Interviewer: The site on this blue light sensor protein from the Telluria group mixes charged and polar side chains with small nonpolar patches, spread over helix, strand and loop. An antibody Fv has to cover the patches while replacing the hydrogen bonds that the polar groups make with water.

The target: MSINQLVYVSQAVRKMSVDDLRDIHAQARSNNELVDVTGSLFYNGGWFLQVLEGPAPTLSKLYQKIERDPRHKNSRVLYNEPASFRTFPRWNMNMTNLDERQADKYDELVEVMEAVRANRKIGSASPAVTLLKIFKG

The starting Fv: VH: DVQLQESGPSLVKPSQTLSLTCSVTGDSVEYQGWSWIRKFPGNRLEYMGYVSGLGDTEYNPSLKSRISITRDTSKNQYYLDLNSVTTEDTATYYCANLQLDYWGQGTLVTVSA VL: DIVLTQSPATLSVTPGNSVSLSCRASQSVRDFLHWYQQKSHESPRLLIKAASVLESGIPSRFSGSGSGTDFTLSINSVETEDFGMYFCQQLLDPPDTFGGGTKLEIK

Predicted structure:
């Protein structure tokens, strides 16, 4: 079974409100269940980082809708590669707000977000690859 | 500081193809979305279409049989081709990023015999 | 296609006074609406995103409000640099469409 993993970053247009978070989550759940897409959405300091997993044509159509959503800007693809498994197979587009930090693996995710904002690698790896490794094991 | 610059002919004859180039500096055309917009005489704006950060395109249905938007990541450029033009295609053409917060200066293209 | 109707077509104002520009959509666009300014011989300039979010670098005298079908761009204490054309754009239902514009001119 062939899927892609798509990772993208974008900037929030304004400080996130409860209604904004609710809307993003509700729409992501609806679209993902209908089109066989899984993933996770991370928010930190005015930036979104999202993983989408599913068939490549499906991700393309979904990303066109996401890319145009006025609640964020400067959307940039960080990673889009074939994979034989899903990193988030049980996640129905759960959103994680890293501003309300917890100690464990979320410290590593904040480092990923900082590297994305700085447009730098983490060691020799891209931030997107680092993100996917955090949740693989 | 992203900058966009349109280039191409200022005069095109009816039935020909209008071809424009947008040169991007300060950022990459790869992995982001890029748009073409035109402004007709009389201040009417029309969104023509875009190429997505994944390389897919979406076009205004009024143009979909005639329009092509492509990119060349090695030159850091993206392009507009509009086939079979008529005098109704006379307009100022703008390239812009997908979110329309960065625009080129615009280039007037006149279609006349 | 969603039609955006802007009114008035022309608005004359003395600098220092406040104005409101209207954009009405033929069907709900939720808050998927942007506002642009275009001065003569310049490219459009994004002012307001998502009906009400001020773009970085835009003076705070500009504000946007509304949702659904009725939207307003407000300029408090108009300055001489504010004269020009103003357009709204909807982004909810493809194809994206623009309003016909409001010309803001000196009284």
């Amino acid at each position: 079974m062939s899927i892609n993993q798509l990772v993208y970053v974008s900037q929030a247009v304004r400080k996130m409100s409860v209604d904004d978070l609710r809307d993003i989550h509700a729409q992501a759940r609806s679209n993902n269940e209908l089109v066989d897409v899984t993933g996770s959405l991370f928010y930190n300091g005015g930036w979104f980082l999202q993983v989408l997993e599913g068939p490549a044509p499906t991700l393309s159509k979904l990303y066109q809708k996401i890319e145009r959503d006025p609640r964020h800007k400067n959307s940039r693809v960080l990673y889009n590669e074939p994979a034989s498994f899903r990193t988030f197979p049980r996640w129905n587009m759960n959103m994680t707000n890293l501003d309300e930090r917890q100690a464990d693996k979320y410290d590593e995710l904040v480092e990923v977000m900082e590297a994305v904002r700085a447009n730098r690698k983490i060691g020799s790896a891209s931030p997107a690859v680092t993100l996917l490794k955090i949740f693989k094991g | 500081d992203v900058q966009l610059q349109e280039s191409g002919p200022s005069l095109v004859k009816p039935s020909q193809t209008l071809s424009l180039t947008c040169s991007v500096t300060g950022d990459s055309v790869e992995y982001q979305g890029w748009s073409w917009i035109r402004k007709f005489p009389g201040n009417r704006l029309e969104y023509m279409g875009y190429v997505s950060g994944l390389g897919d395109t979406e076009y205004n249905p009024s143009l979909k049989s005639r329009i092509s938007i492509t990119r060349d990541t090695s030159k850091n450029q993206y392009y507009l081709d509009l086939n079979s033009v008529t005098t109704e295609d006379t307009a100022t053409y703008y390239c812009a990023n997908l979110q329309l917060d960065y625009w080129g200066q615009g280039t007037l293209v006149t279609v006349s015999a | 296609d969603i039609v955006l109707t802007q009114s008035p077509a022309t608005l004359s104002v003395t600098p220092g006074n406040s104005v409101s520009l209207s954009c009405r959509a033929s069907q709900s666009v939720r808050d998927f609406l942007h506002w642009y300014q275009q001065k003569s011989h310049e490219s459009p300039r994004l002012l307001i995103k998502a009906a009400s979010v001020l773009e970085s670098g835009i003076p705070s005298r500009f504000s946007g409000s509304g949702s659904g079908t009725d939207f307003t761009l407000s300029i408090n204490s108009v300055e001489t640099e504010d004269f020009g054309m103003y357009f709204c754009q909807q982004l909810l239902d493809p194809p994206d469409t623009f309003g016909g514009g409001t010309k803001l001119e000196i009284k």

How should I read the results?

Designer: Every structure and every binding outcome here is computed, not measured. H: marks the binder's heavy chain and L: its light chain, while target residues have no prefix. Numbering runs sequentially along each chain. Each trial is compared with the parent, the best design up to that point.

Interviewer: Compare H:Y31I with the parent. Which binds more tightly?

Designer: The parent is predicted to, by a wide margin. H:Y31, in CDR-H1, rests against V77 on a target strand and pairs with it backbone to backbone. With isoleucine there is no reliable pose. Its branched side chain may fit poorly there, but that is an inference.

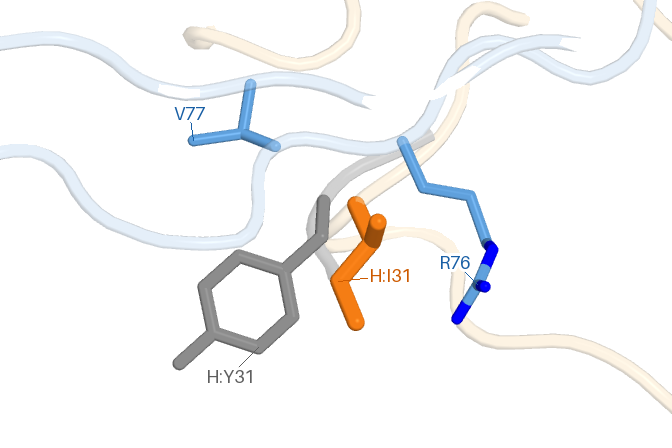
H:Y31I beside R76 and V77, with the old side chain gray, the new one orange and the target's residues blue. Throughout, dashed lines are the polar contacts of just the one model drawn; the text goes by what most predictions agree on, which may be fewer bonds.

Interviewer: Does H:D56Q weaken binding?

Designer: Yes, it is predicted to. H:D56 in CDR-H2 hydrogen-bonds to S60 on a target helix. Glutamine keeps that bond and also lies against Q64, so the contacts don't explain the loss. Aspartate's charge or shorter reach may matter.

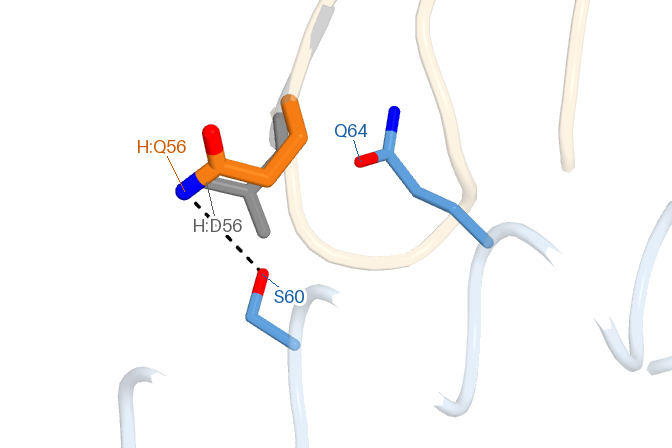
H:D56Q with S60 and Q64.

Interviewer: Does H:L98I+H:Q99H give better affinity?

Designer: No, predicted affinity is much poorer. In the parent's CDR-H3, H:L98 sits against E67 and R68, while H:Q99 hydrogen-bonds to the E67 backbone and touches K73. The variant has no dependable pose. Moving leucine's branch point and swapping a flexible amide for a ring could each spoil the fit.

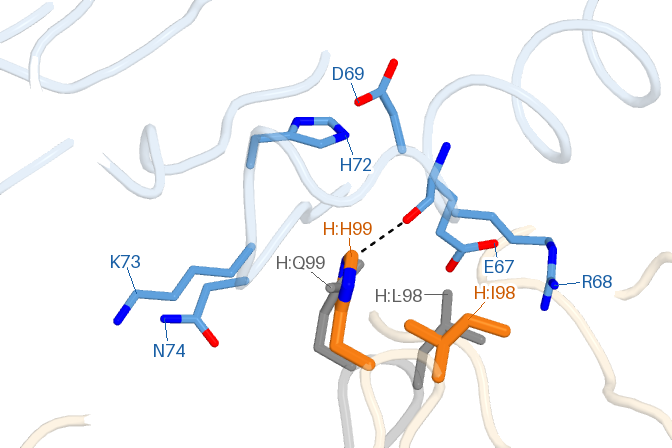
H:L98I+H:Q99H with E67, R68, D69, H72, K73 and N74.

Interviewer: What affinity change is expected for H:Y31H+H:L98F?

Designer: A large decrease. Histidine replaces the tyrosine on V77, and a broad phenyl ring replaces the leucine on E67 and R68. The complex cannot be placed with confidence, and I can't separate the two effects.

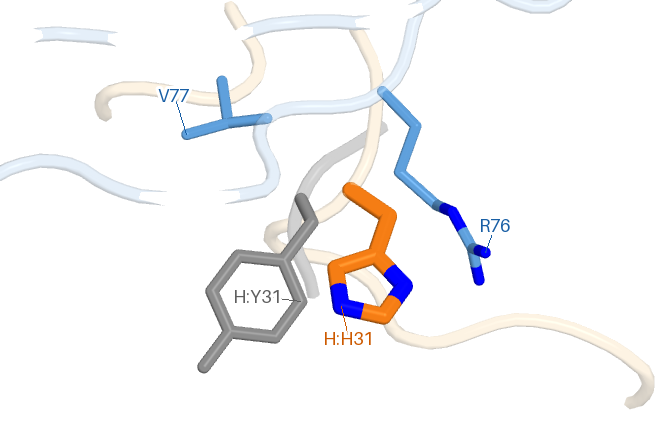
H:Y31H with R76 and V77.

Interviewer: Would H:E58G be a stronger or a weaker candidate?

Designer: Stronger, the prediction suggests. This CDR-H2 position only grazes Q64, before and after. The gain appears elsewhere, as H:Q99 adds a hydrogen bond to the H72 backbone. Removing a poorly engaged charge, or freeing the backbone, may let the binder settle better. H:E58G goes into the parent.

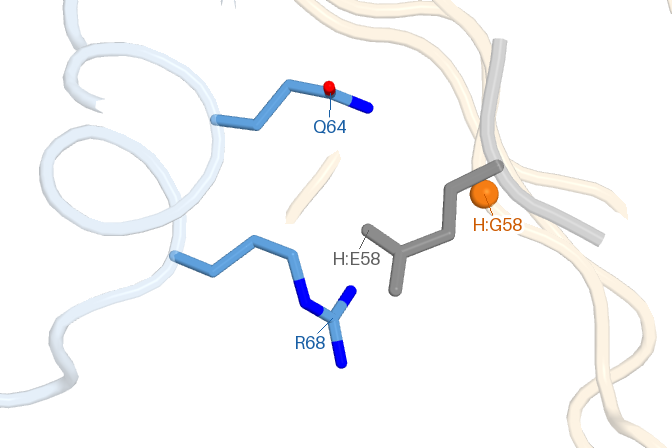
H:E58G with Q64 and R68.

Interviewer: Evaluate H:L54F+H:Y102W: better, worse or equivalent?

Designer: A far worse binder, as modelled. H:L54 in CDR-H2 nestles among L6, Y63, V77 and N80, a largely nonpolar patch, whereas H:Y102 in CDR-H3 just brushes N74. With both enlarged, no trustworthy pose emerges. Crowding of that patch is plausible, though tryptophan may contribute.

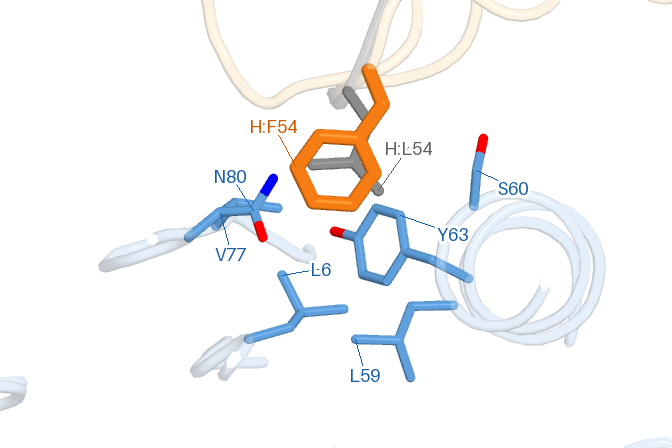
H:L54F with L6, L59, S60, Y63, V77 and N80.

Interviewer: Which binds more tightly, H:Y31Q or the parent?

Designer: The parent, by a large predicted margin. Glutamine loses the backbone pairing and the packing with V77, and only skims S75 and R76. H:Q32 also leaves R76, and H:L54 leaves N80. In this setting, the tyrosine seems to help hold CDR-H1 against the strand.

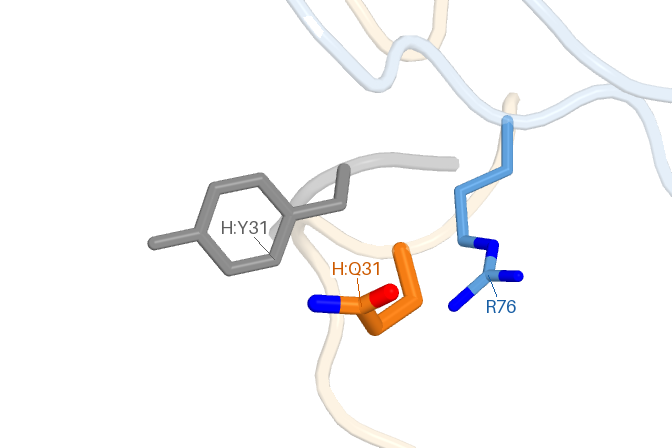
H:Y31Q near R76, with the old binder laid onto the new pose.

Interviewer: Does H:L54N+H:G58A weaken binding?

Designer: Yes, according to the prediction. Asparagine keeps only Y63 among leucine's partners, and alanine still hardly reaches Q64. H:Y50 and H:S52 gain hydrogen bonds to E67, but H:Y50 and H:D56 let go of Q64, and H:Q99 loses its bond to the D69 backbone. A small polar amide probably covers the nonpolar patch poorly, although alanine's share is unknown.

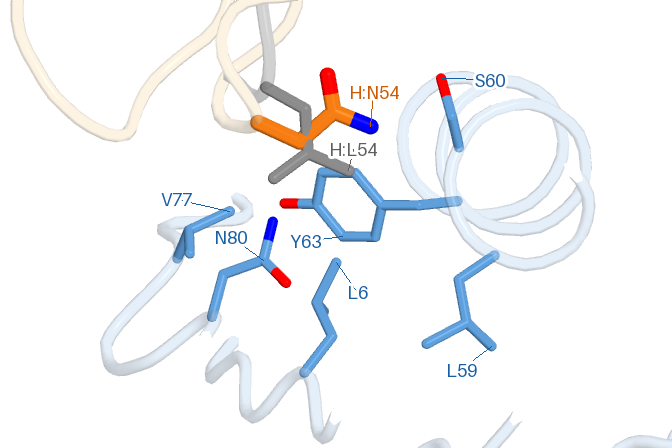
H:L54N with L6, L59, S60, Y63, V77 and N80.

Interviewer: Does H:L98Y+H:Y102R improve affinity?

Designer: No, computed affinity falls sharply. Tyrosine keeps leucine's contacts with E67 and R68 and adds a hydrogen bond to R68, while arginine finds no stable partner. The light chain gains contacts with P70 and the R68 backbone. However, H:Y50 comes off R68, and H:D56 and H:T57 come off Q64. The new contacts seem to cost CDR-H2 part of its hold on the helix.

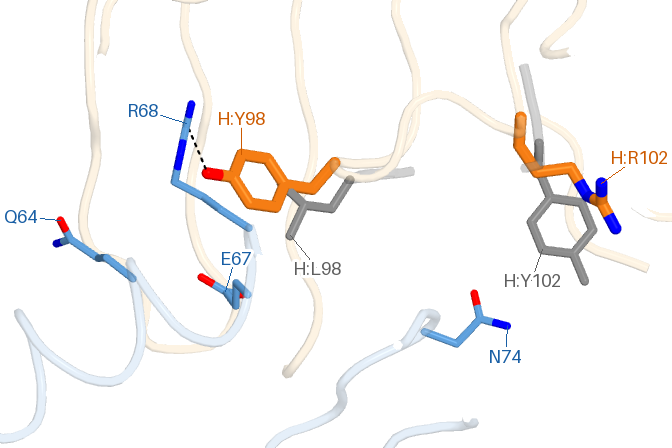
H:L98Y+H:Y102R with Q64, E67, R68 and N74.

Interviewer: What change is expected for H:Y31Q+H:Q32K?

Designer: An increase in predicted affinity, so both replacements join the parent. H:Q31 now keeps the backbone pairing with V77 and lies against R76. H:K32 rests on R76, as the glutamine before it did. Since H:Y31Q alone fared so badly on the same parent, lysine evidently changes what its neighbour can do. The contacts don't show how, particularly with like charges side by side, and lysine alone is untested.

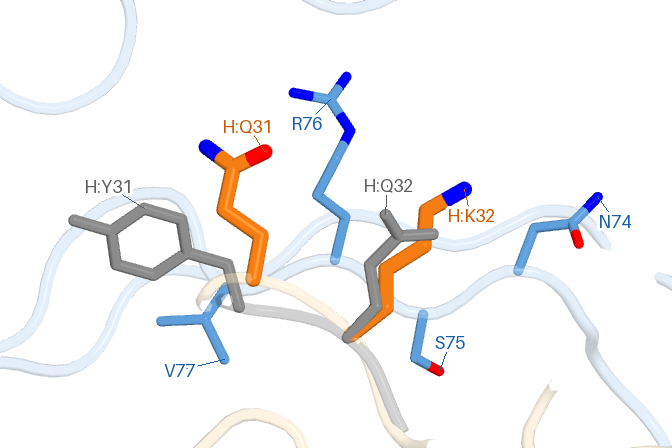
H:Y31Q+H:Q32K with N74, S75, R76 and V77.

Interviewer: Would H:D56I+L:D31N be stronger or weaker?

Designer: Weaker, the model suggests. Isoleucine cannot make aspartate's hydrogen bond to S60 and only brushes S60 and Q64, though H:L54 moves against S60. In CDR-L1, L:D31 had a marginal contact with R14, and asparagine holds none. Either the lost bond or the lost negative charges could be responsible.

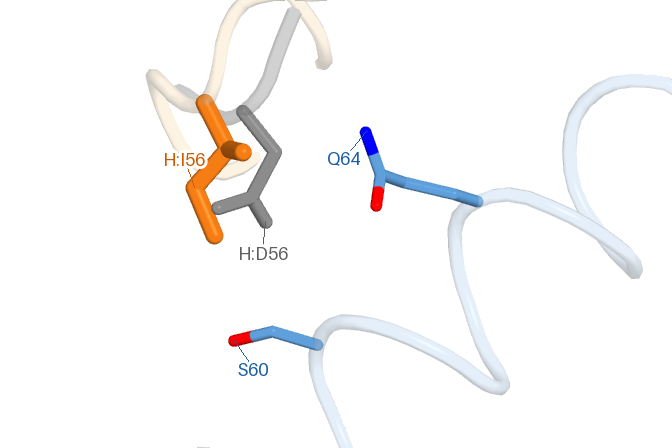
H:D56I with S60 and Q64.

Interviewer: How do you rate H:Y50Q+H:G53P?

Designer: As a much worse binder in the prediction. In CDR-H2, H:Y50 hydrogen-bonds to Q64 and leans on R68, and the H:G53 backbone bonds to E67. The variant has no convincing pose. Glutamine lacks the ring, and proline restricts the backbone and has no amide hydrogen to donate, so either could be at fault.

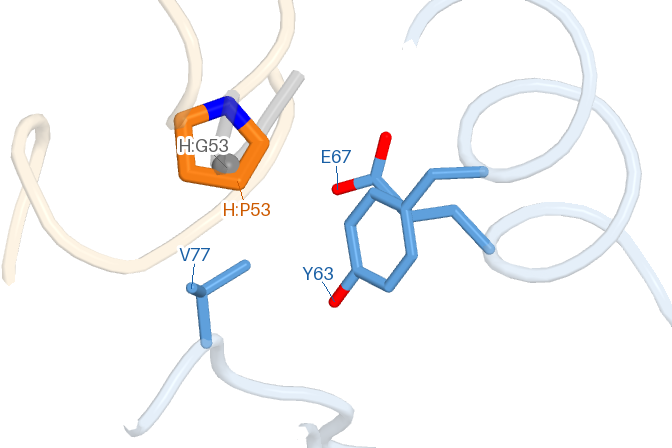
H:G53P with Y63, E67 and V77.

Interviewer: Between L:R30L and the parent, which binds more tightly?

Designer: The parent is expected to. L:R30 in CDR-L1 sits near R71, a potential repulsion. Leucine removes it but makes no lasting contact of its own. Meanwhile L:K49 ends up near another like charge, K73, and H:Q99 loses its bond to the H72 backbone. Relieving one repulsion apparently shifts the fit for the worse.

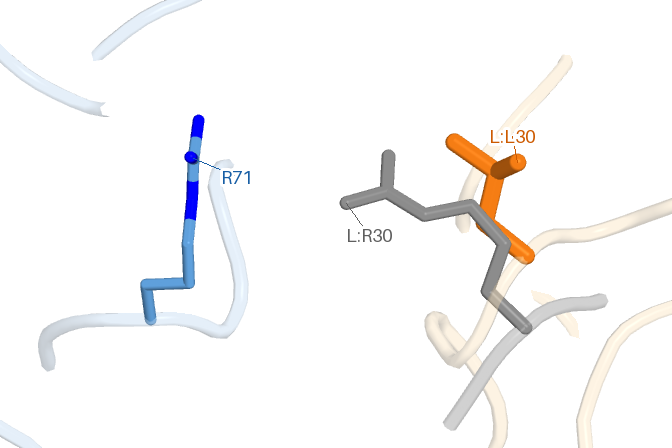
L:R30L with R71.

Interviewer: Does L:L91Y weaken binding?

Designer: Yes, the predicted loss is large. L:L91 in CDR-L3 has no consistent target contact, and tyrosine reaches P70. But H:Q99 loses its bonds to the D69 and H72 backbones, and the framework residue L:K49 leaves V13. The larger ring may push the target's loop away from CDR-H3.

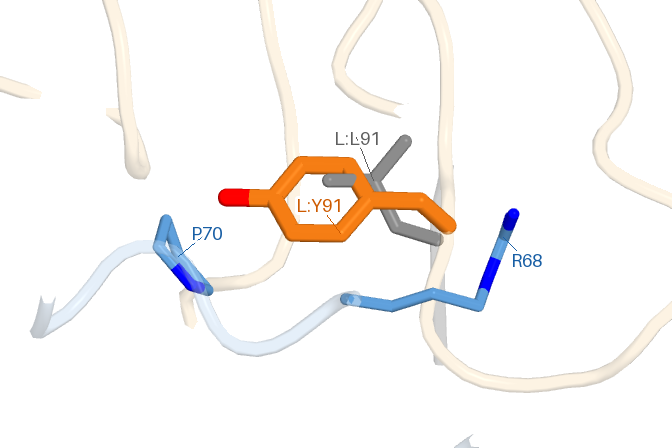
L:L91Y with R68 and P70, with the old binder laid onto the new pose.

Interviewer: Does H:S52N+L:A50L give better affinity?

Designer: Yes, better predicted affinity, and both are kept. In CDR-H2, serine scarcely reached Q64 and E67, whereas asparagine lies against E67 and hydrogen-bonds to it. In CDR-L2, alanine had no regular partner, whereas leucine touches V13, R14, P70 and R71, probably filling a gap between the target's loops. The framework residue H:Y47 gains a hydrogen bond to R68, while the H:G53 backbone bond to E67 goes. Neither replacement can take sole credit.

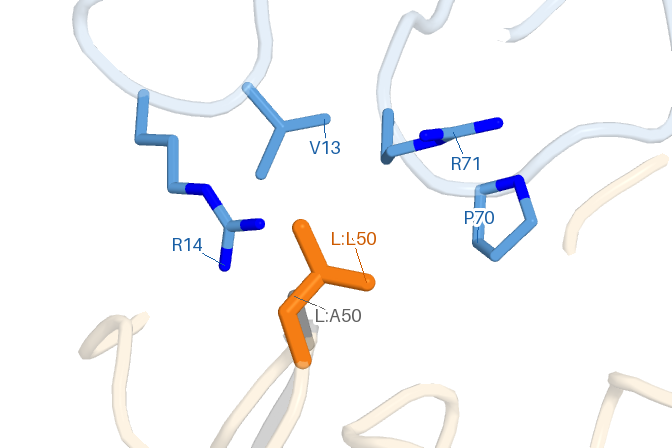
L:A50L with V13, R14, P70 and R71.

Interviewer: Which design is best overall?

Designer: The one carrying H:Y31Q+H:Q32K+H:S52N+H:E58G+L:A50L. It is predicted to bind far better than the start, with a confidently modelled interface.

Its sequence: VH: DVQLQESGPSLVKPSQTLSLTCSVTGDSVEQKGWSWIRKFPGNRLEYMGYVNGLGDTGYNPSLKSRISITRDTSKNQYYLDLNSVTTEDTATYYCANLQLDYWGQGTLVTVSA VL: DIVLTQSPATLSVTPGNSVSLSCRASQSVRDFLHWYQQKSHESPRLLIKLASVLESGIPSRFSGSGSGTDFTLSINSVETEDFGMYFCQQLLDPPDTFGGGTKLEIK

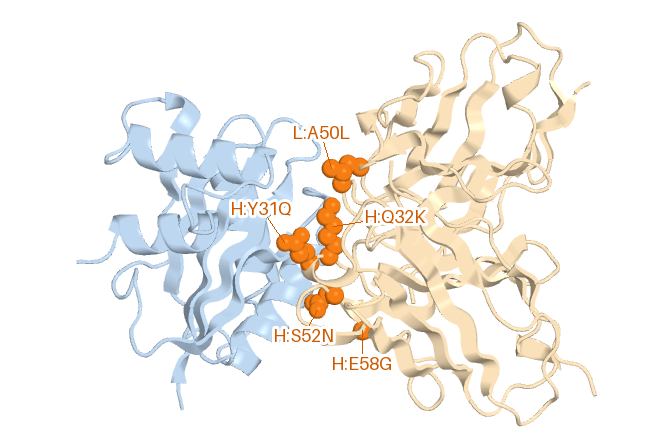
The whole final complex, with the target pale blue, the binder pale orange and the side chains that differ from the start as orange spheres.

Interviewer: So what does this target want from a binder?

Designer: Along the strand, the predictions favor backbone pairing with V77, made by H:Q31 when H:K32 accompanies it on R76. For the patch around L6, Y63 and V77, they favor a medium nonpolar side chain, H:L54.

Along the helix they favor hydrogen bonding: H:D56 to S60, H:Y50 and the H:T57 backbone to Q64, and H:N52 to E67. R68 takes packing from H:Y50 and H:L98, a hydrogen bond from H:Y47 and a salt bridge from L:D96. Nearby, glycine is preferred to glutamate at H:58.

The loop that follows suits the amide of H:Q99, which bonds to the backbone of E67, D69 and H72, with L:F32, L:L50 and L:L91 covering P70. At the edge, charges find partners: in the final model L:D31 pairs with R14, and L:R30 reaches D23 and Q27 despite being near R71.

The predictions disfavor replacing H:Y31 alone with isoleucine or glutamine, giving up the aspartate at H:56, and putting leucine at L:30 or tyrosine at L:91. Designs with rings at H:54 or H:98, or proline at H:53, also fare badly, though always alongside another replacement. Above all, avoid gaining one contact at the cost of the hydrogen bonds already holding the helix and loop.